# Substitutions in a nanobody modelled against ribonuclease P protein

The target is the ribonuclease P protein component from Thermotogota: MKRFSLSKNERLRLTKDFERVFREGKMLQNEFFTVIFAKNNLGYSRLGIIVKKKFGKAHDRNKVKRWIREIFRHHKVNFKEGYDVLVIPRKTLSVEFHNVDFHRIKDSLIPLFEEMEKS

The starting binder is a 120-residue nanobody: EVQLLESGGGEVQPGGSLRLSCAASGFPVSNHFMSWYRQAPGKQREWVSVILLDDVTYYAESVKGRFTISRDNAKNTLYLQMSSLRAEDTAVYYCARHAGVGGNRLELSWGQGTLVTVKP

The two are predicted to dock like this:
Amino acid sequence: MKRFSLSKNERLRLTKDFERVFREGKMLQNEFFTVIFAKNNLGYSRLGIIVKKKFGKAHDRNKVKRWIREIFRHHKVNFKEGYDVLVIPRKTLSVEFHNVDFHRIKDSLIPLFEEMEKS
Amino acid sequence: EVQLLESGGGEVQPGGSLRLSCAASGFPVSNHFMSWYRQAPGKQREWVSVILLDDVTYYAESVKGRFTISRDNAKNTLYLQMSSLRAEDTAVYYCARHAGVGGNRLELSWGQGTLVTVKP
């Protein structure tokens, strides 16, 4: 299939899959993001994004989700294992969101994915 | 030194309500994912609900709309408000601490449980 696409089966949607990641996962965190991840046996990785309502208005919440999806779908080609990955923007990002651009978000998130890969 | 003490279980009629409490010590509940699990007789322990950092919550489908997880950081206590209780909700309910900020996944800690019985 397309190398950089993010299809519906690559999205975490079922409640039981979120629970498994919360129960079995490892947590990485920096200033802007919490990343929770667990290995799966699917042969591909899945992404869930949790943006709380208080992060901002709907267009801001959709914008950060869109940026996270873009970063994930281009970086996932580097993953050697199938991971279920939850990405959660932190309050510090919501406070600064109007002062950051895509490149700042990418520079924050990619190191967490790289650390996940070393697990 | 981490301790989790559940309370508030008891017998209740179908359709009734209970509030479970989990008093935590040795760590601040605000810095951890906190969850409720339950185990019915003869069944595997199953996840009920989780409250994440920044108070984001998720629920198992079987309890969504009926149960509410919350916490009181000043009292260092996790809660589960249960309503519209059914016979299938009968179980021992456990409080669990998950990984904290910068923590390892393997620091899952459990309380001793509190029994909830929904009678006919």

Numbering is sequential along each chain, not by an antibody scheme. Every structure and every change in binding here is computed rather than measured.

The starting nanobody covers a helical stretch of the target carrying Thr15, Glu19, Phe22 and Glu24, and reaches strand residues Met27 and Ile36 and loop residue Lys52. Each round makes one substitution in the template, the best design so far.

## Round 1: Ala99Val

Ala99, in the binder's CDR3, grazes target Met27. If tested, Ala99Val should come out behind the template. The variant cannot be placed reliably on the target; perhaps a branched side chain disturbs the loop.

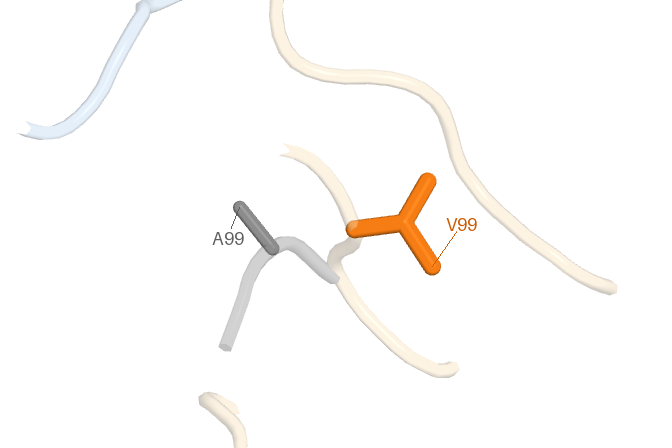
Ala99Val on the earlier pose, with the old side chain gray and the new orange; target residues, blue elsewhere, are too distant to draw. The close-ups each come from a single predicted structure, whose polar contacts are dashed; a bond that most other predictions lack is treated as absent in the text.

## Round 2: Tyr59Phe

Tyr59, in CDR2, has no consistent contact with the target. When Tyr59Phe is modelled, the complex is essentially unaffected, and the template stays. Phenylalanine only brushes target Thr15, and the hydroxyl seems dispensable.

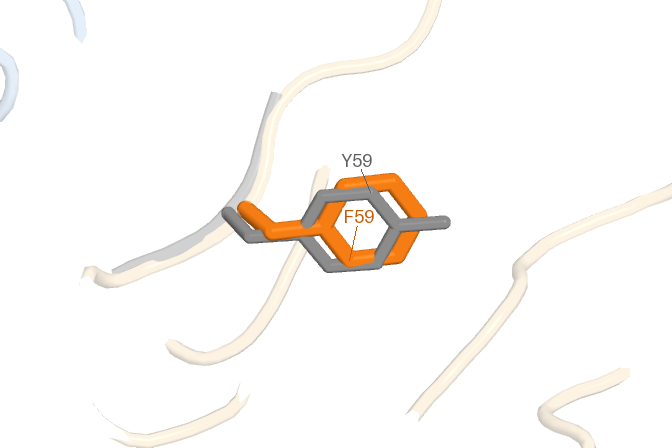
Tyr59Phe, with no target residue near enough to draw.

## Round 3: Asp54Glu

Asp54, in CDR2, lies just within reach of target Lys52, Arg90 and Lys91. Predicted affinity increases greatly with Asp54Glu, which becomes the template. Glu54 lies against Arg90 in a salt bridge and hydrogen-bonds to the Lys91 backbone, while its own backbone bonds to Lys52. The extra methylene probably lets the carboxylate reach this basic patch.

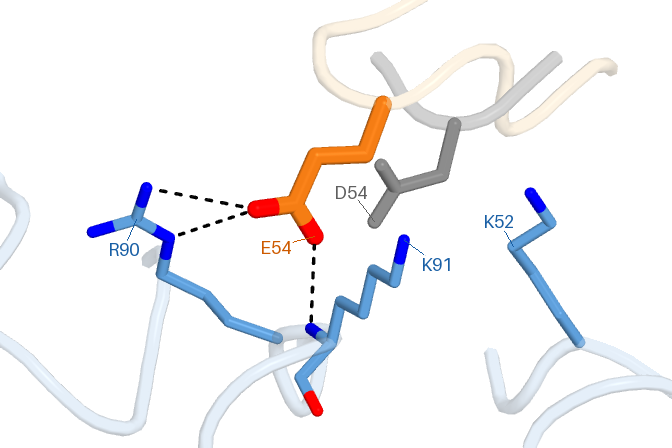
Asp54Glu with target Lys52, Arg90 and Lys91.

## Round 4: His98Phe

His98, in CDR3, rests on target Phe22 and hydrogen-bonds to its backbone. For His98Phe, the computed result is a large loss of binding relative to the template. No dependable pose emerges, possibly because the larger ring cannot make that hydrogen bond.

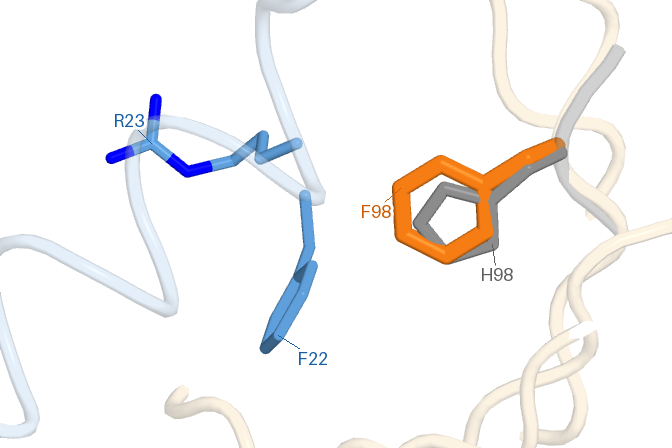
His98Phe on the earlier pose, with target Phe22 and Arg23.

## Round 5: Leu52Trp

Leu52, in CDR2, also sits against target Phe22. In the prediction, Leu52Trp looks like a far worse binder than the template. Its placement is uncertain, and the indole may be too big for the space leucine fills.

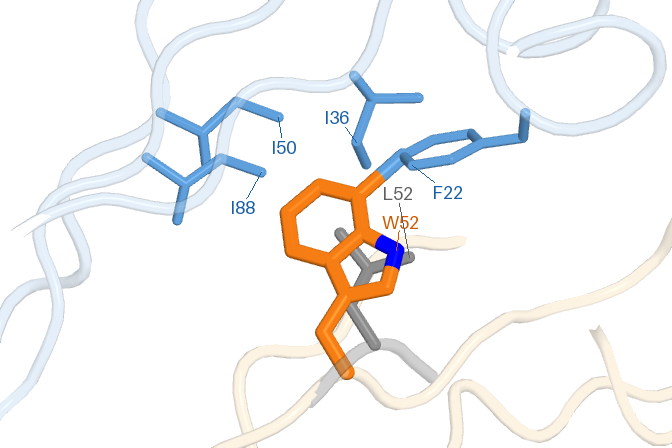
Leu52Trp with target Phe22, Ile36, Ile50 and Ile88.

## Round 6: Gly103Pro

Gly103, in CDR3, makes no lasting target contact. If Gly103Pro is introduced, binding is expected to weaken. Proline makes none either, so contacts do not explain the loss; its ring may restrict the loop's shape.

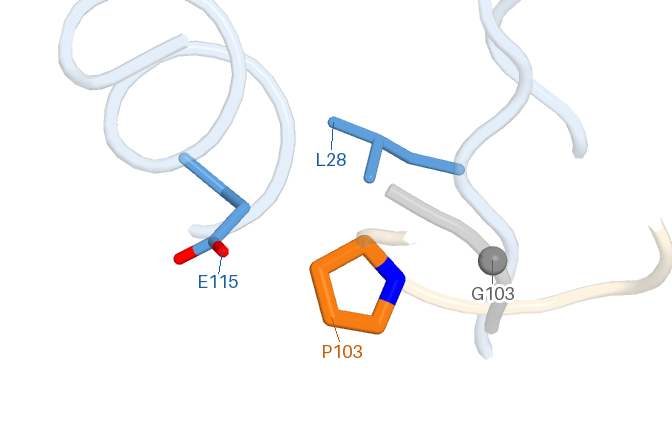
Gly103Pro with target Leu28 and Glu115, the earlier binder laid onto the new pose.

## Round 7: Tyr58Gly

In the template, CDR2's Tyr58 leans on target Phe18 and Phe22. Tyr58Gly is predicted to come out far behind. Glycine holds neither contact, probably leaving this aromatic face of the helix poorly covered.

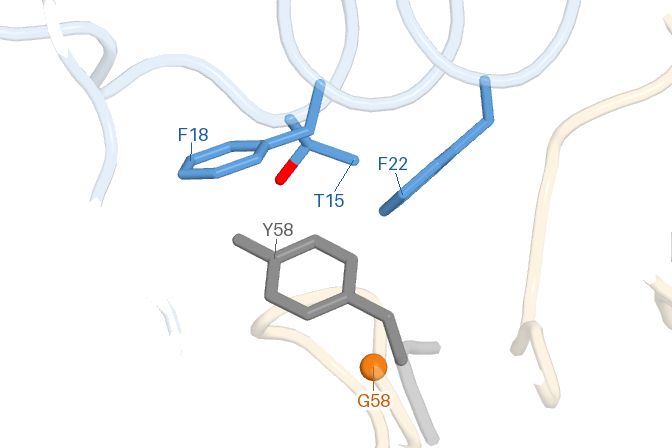
Tyr58Gly with target Thr15, Phe18 and Phe22.

## Round 8: Arg105Val

Arg105, in CDR3, now only skims target Gly25 and Lys26. When Arg105Val is modelled, the complex is destabilized. Valine settles against target Glu24, Gly25 and Lys26, but binder His98 loses its packing against target Phe22. That loss may outweigh the local gain.

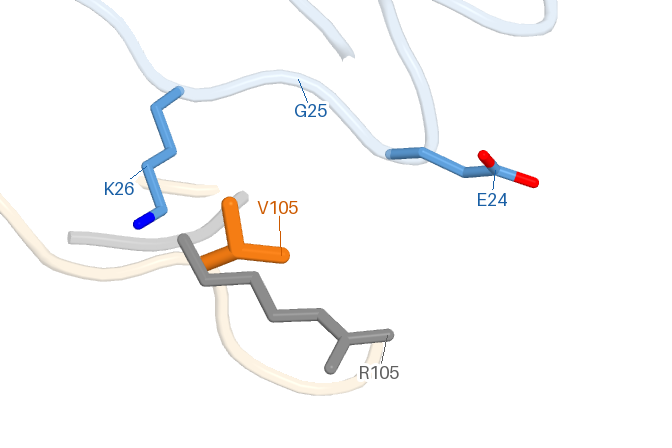
Arg105Val with target Glu24, Gly25 and Lys26.

## Round 9: Leu52Tyr

Leu52Tyr puts another aromatic in place of the leucine touching target Phe22. Predicted affinity falls far below the template's. As with tryptophan, the pose is unresolved, suggesting that this position cannot accommodate a large ring.

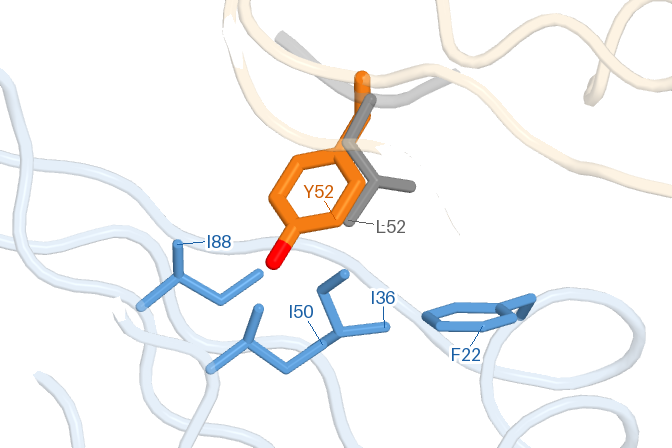
Leu52Tyr on the earlier pose, with target Phe22, Ile36, Ile50 and Ile88.

## Round 10: Tyr58Trp

Tyr58Trp enlarges the side chain lying against target Phe18 and Phe22. The computed result is a loss of binding relative to the template. Tryptophan keeps both contacts and adds target Ile50, so contacts alone do not explain this; its bulk may strain the fit.

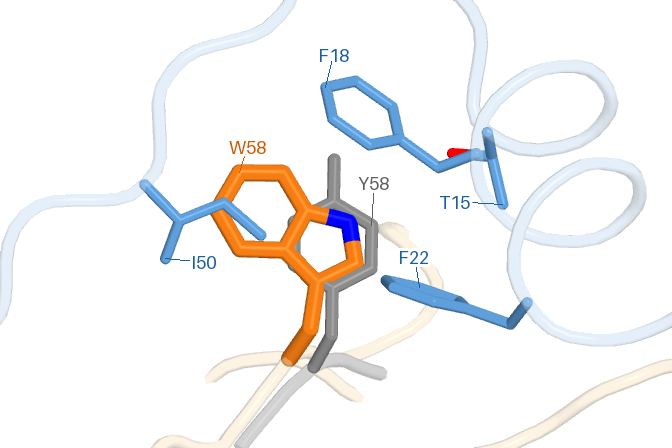
Tyr58Trp with target Thr15, Phe18, Phe22 and Ile50.

## Round 11: Tyr58Val

Tyr58Val trades the same ring, against target Phe18 and Phe22, for a small branched side chain. The modelled variant looks like a better binder and becomes the template. Val58 keeps only Phe22, which gains contact with binder Leu106 and loses it with binder Trp47. Taken with glycine and tryptophan, this suggests that the position needs hydrophobic contact but prefers a compact group.

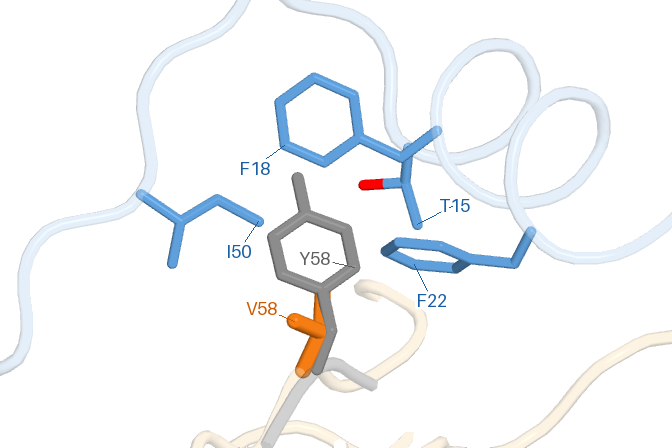
Tyr58Val with target Thr15, Phe18, Phe22 and Ile50.

## Round 12: Glu54Gln

Binder Glu54 engages target Lys52, Arg90 and Lys91. With Glu54Gln, binding is expected to weaken sharply. Only the hydrogen bond from its backbone to Lys52 survives. Glutamine has glutamate's length and aspartate its charge, so the position apparently needs both properties together.

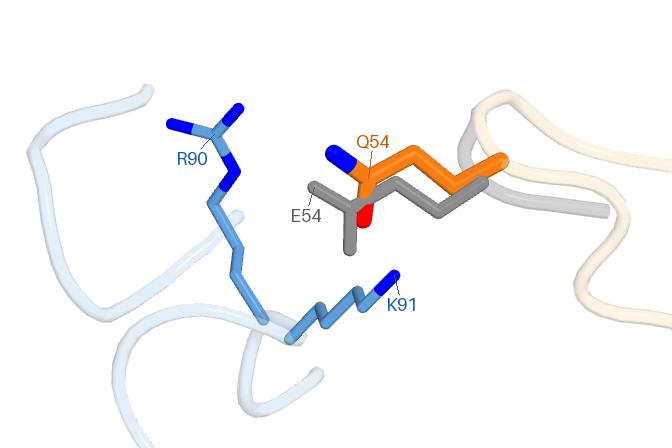
Glu54Gln with target Arg90 and Lys91.

## Round 13: His98Gly

His98Gly removes the ring that touches target Phe22 and bonds to its backbone. If tested, it should trail the template. Gly98 has no stable contact, and binder Leu106 lets go of target Phe22 and Gly25. New packing, of binder Trp47 against target Phe22 and binder Arg105 against target Glu24 and Lys26, seems insufficient to compensate.

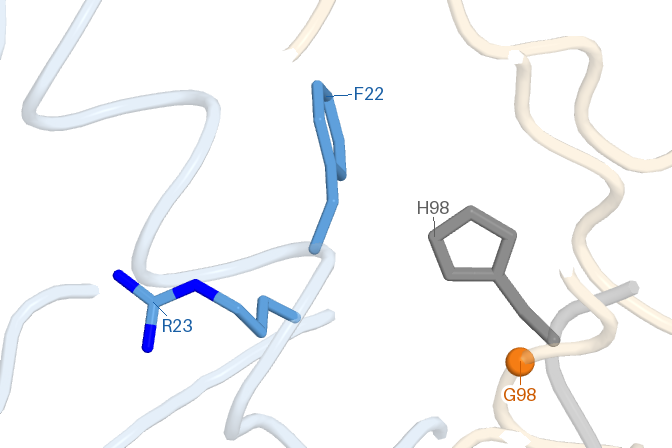
His98Gly with target Phe22 and Arg23.

## Round 14: Gly100Val

Gly100, in CDR3, has no persistent target contact. When Gly100Val is modelled, the complex is stabilized, and this becomes the template. Valine merely grazes target Met27, but binder Asn104 now meets target Lys26 and forms a backbone-to-backbone hydrogen bond with Met27. The benefit is probably indirect, through the loop's conformation.

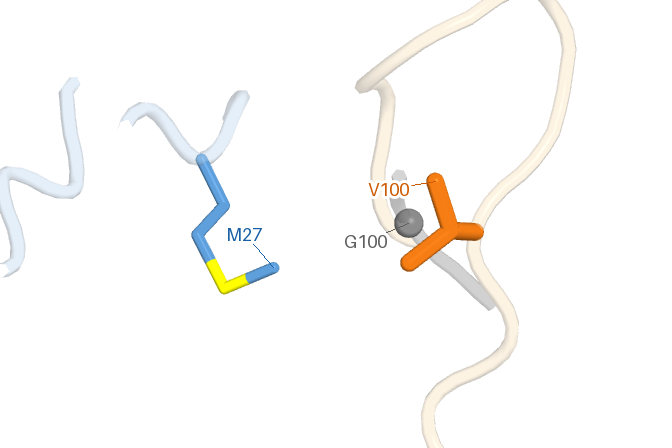
Gly100Val with target Met27.

## Round 15: Glu107Trp

Glu107, in CDR3, lightly touches target Arg23. Predicted affinity decreases with Glu107Trp. Tryptophan's contact is just as marginal, so packing offers no explanation, though losing a negative charge near an arginine may matter.

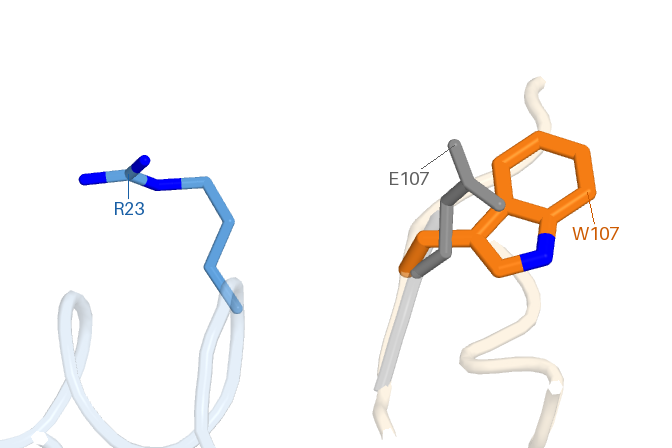
Glu107Trp with target Arg23.

## Round 16: Asn104Tyr

Asn104, in CDR3, lies against target Lys26 and pairs with the Met27 backbone. For Asn104Tyr, the computed result is a large loss of binding. Tyrosine only brushes target Gly25 and Lys26, and the backbone bond is gone. The loop may be unable to follow the target strand with so large a residue.

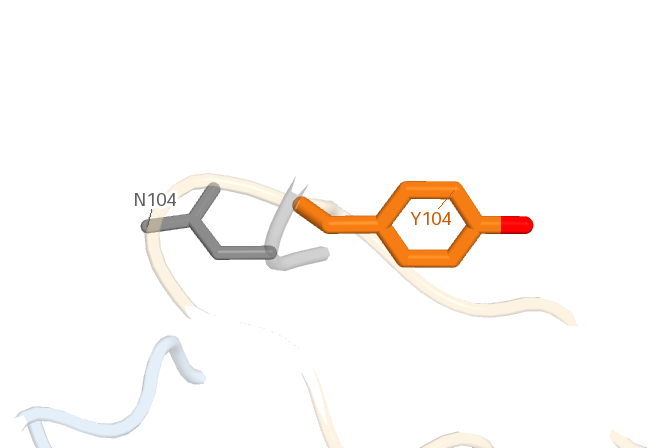
Asn104Tyr, the earlier binder laid onto the new pose, with no target residue near enough to draw.

## Round 17: Arg105Lys

Binder Arg105 now rests on target Lys26. In the prediction, Arg105Lys looks neither better nor worse, so the template keeps arginine. Lysine hydrogen-bonds to the backbone of target Glu24, while binder Asn104 loses its packing against Lys26. The two changes may roughly cancel.

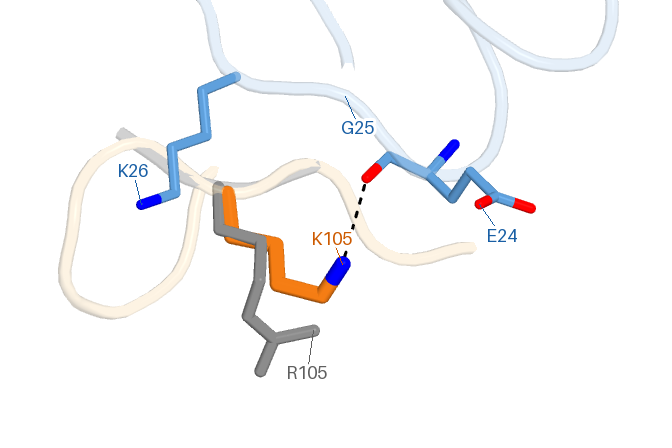
Arg105Lys with target Glu24, Gly25 and Lys26.

## Round 18: His98Glu

His98Glu puts an acid where histidine meets target Phe22 and its backbone. If it is introduced, binding is expected to weaken greatly. The variant has no convincing pose. A carboxylate offers neither a ring nor a hydrogen-bond donor, which plausibly makes it a poor partner here.

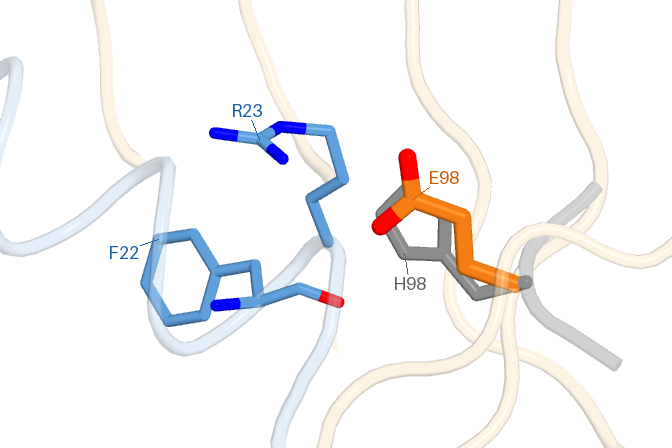
His98Glu on the earlier pose, with target Phe22 and Arg23.

## Asp54Glu, Tyr58Val and Gly100Val together

The best design carries these three substitutions: EVQLLESGGGEVQPGGSLRLSCAASGFPVSNHFMSWYRQAPGKQREWVSVILLEDVTVYAESVKGRFTISRDNAKNTLYLQMSSLRAEDTAVYYCARHAVVGGNRLELSWGQGTLVTVKP

It is predicted to bind far better than the start, with a confidently modelled interface.

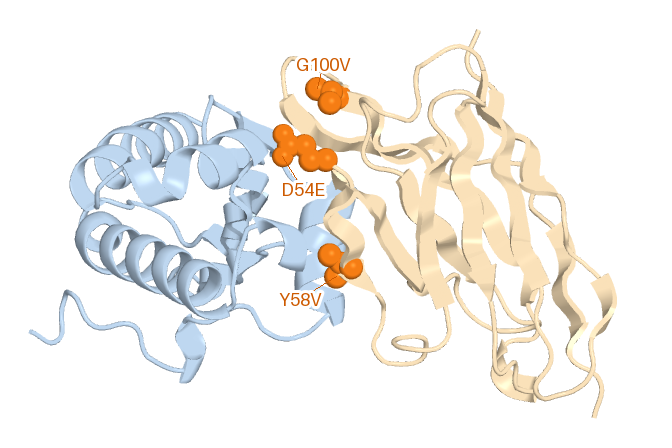
The final complex, target pale blue and binder pale orange, with side chains that differ from the start as orange spheres.

## What this target wants

The predictions favor compact hydrophobic side chains around target Phe22, supplied by binder Val50, Leu52 and Val58. Binder His98 adds packing and a hydrogen bond, and outperforms phenylalanine, glycine and glutamate. Beside target Arg90, binder position 54 does best with glutamate, which combines reach and negative charge.

They also favor a CDR3 whose Asn104 and Leu106 pair backbones with target Met27 and Gly25, apparently helped by binder Val100. At binder position 105, either long basic residue serves. Binder Phe33 against target Met27 and Ile36, and binder Tyr37 and Trp47 against target Glu19, extend the interface but are not varied here.

The changes to avoid in the binder, on these predictions, are large aromatics at 52 and 104, glycine or tryptophan at 58, and loss of charge at 54. Valine at 99 or 105, proline at 103 and tryptophan at 107 also fare worse, so a loop position with little target contact is not necessarily free to change.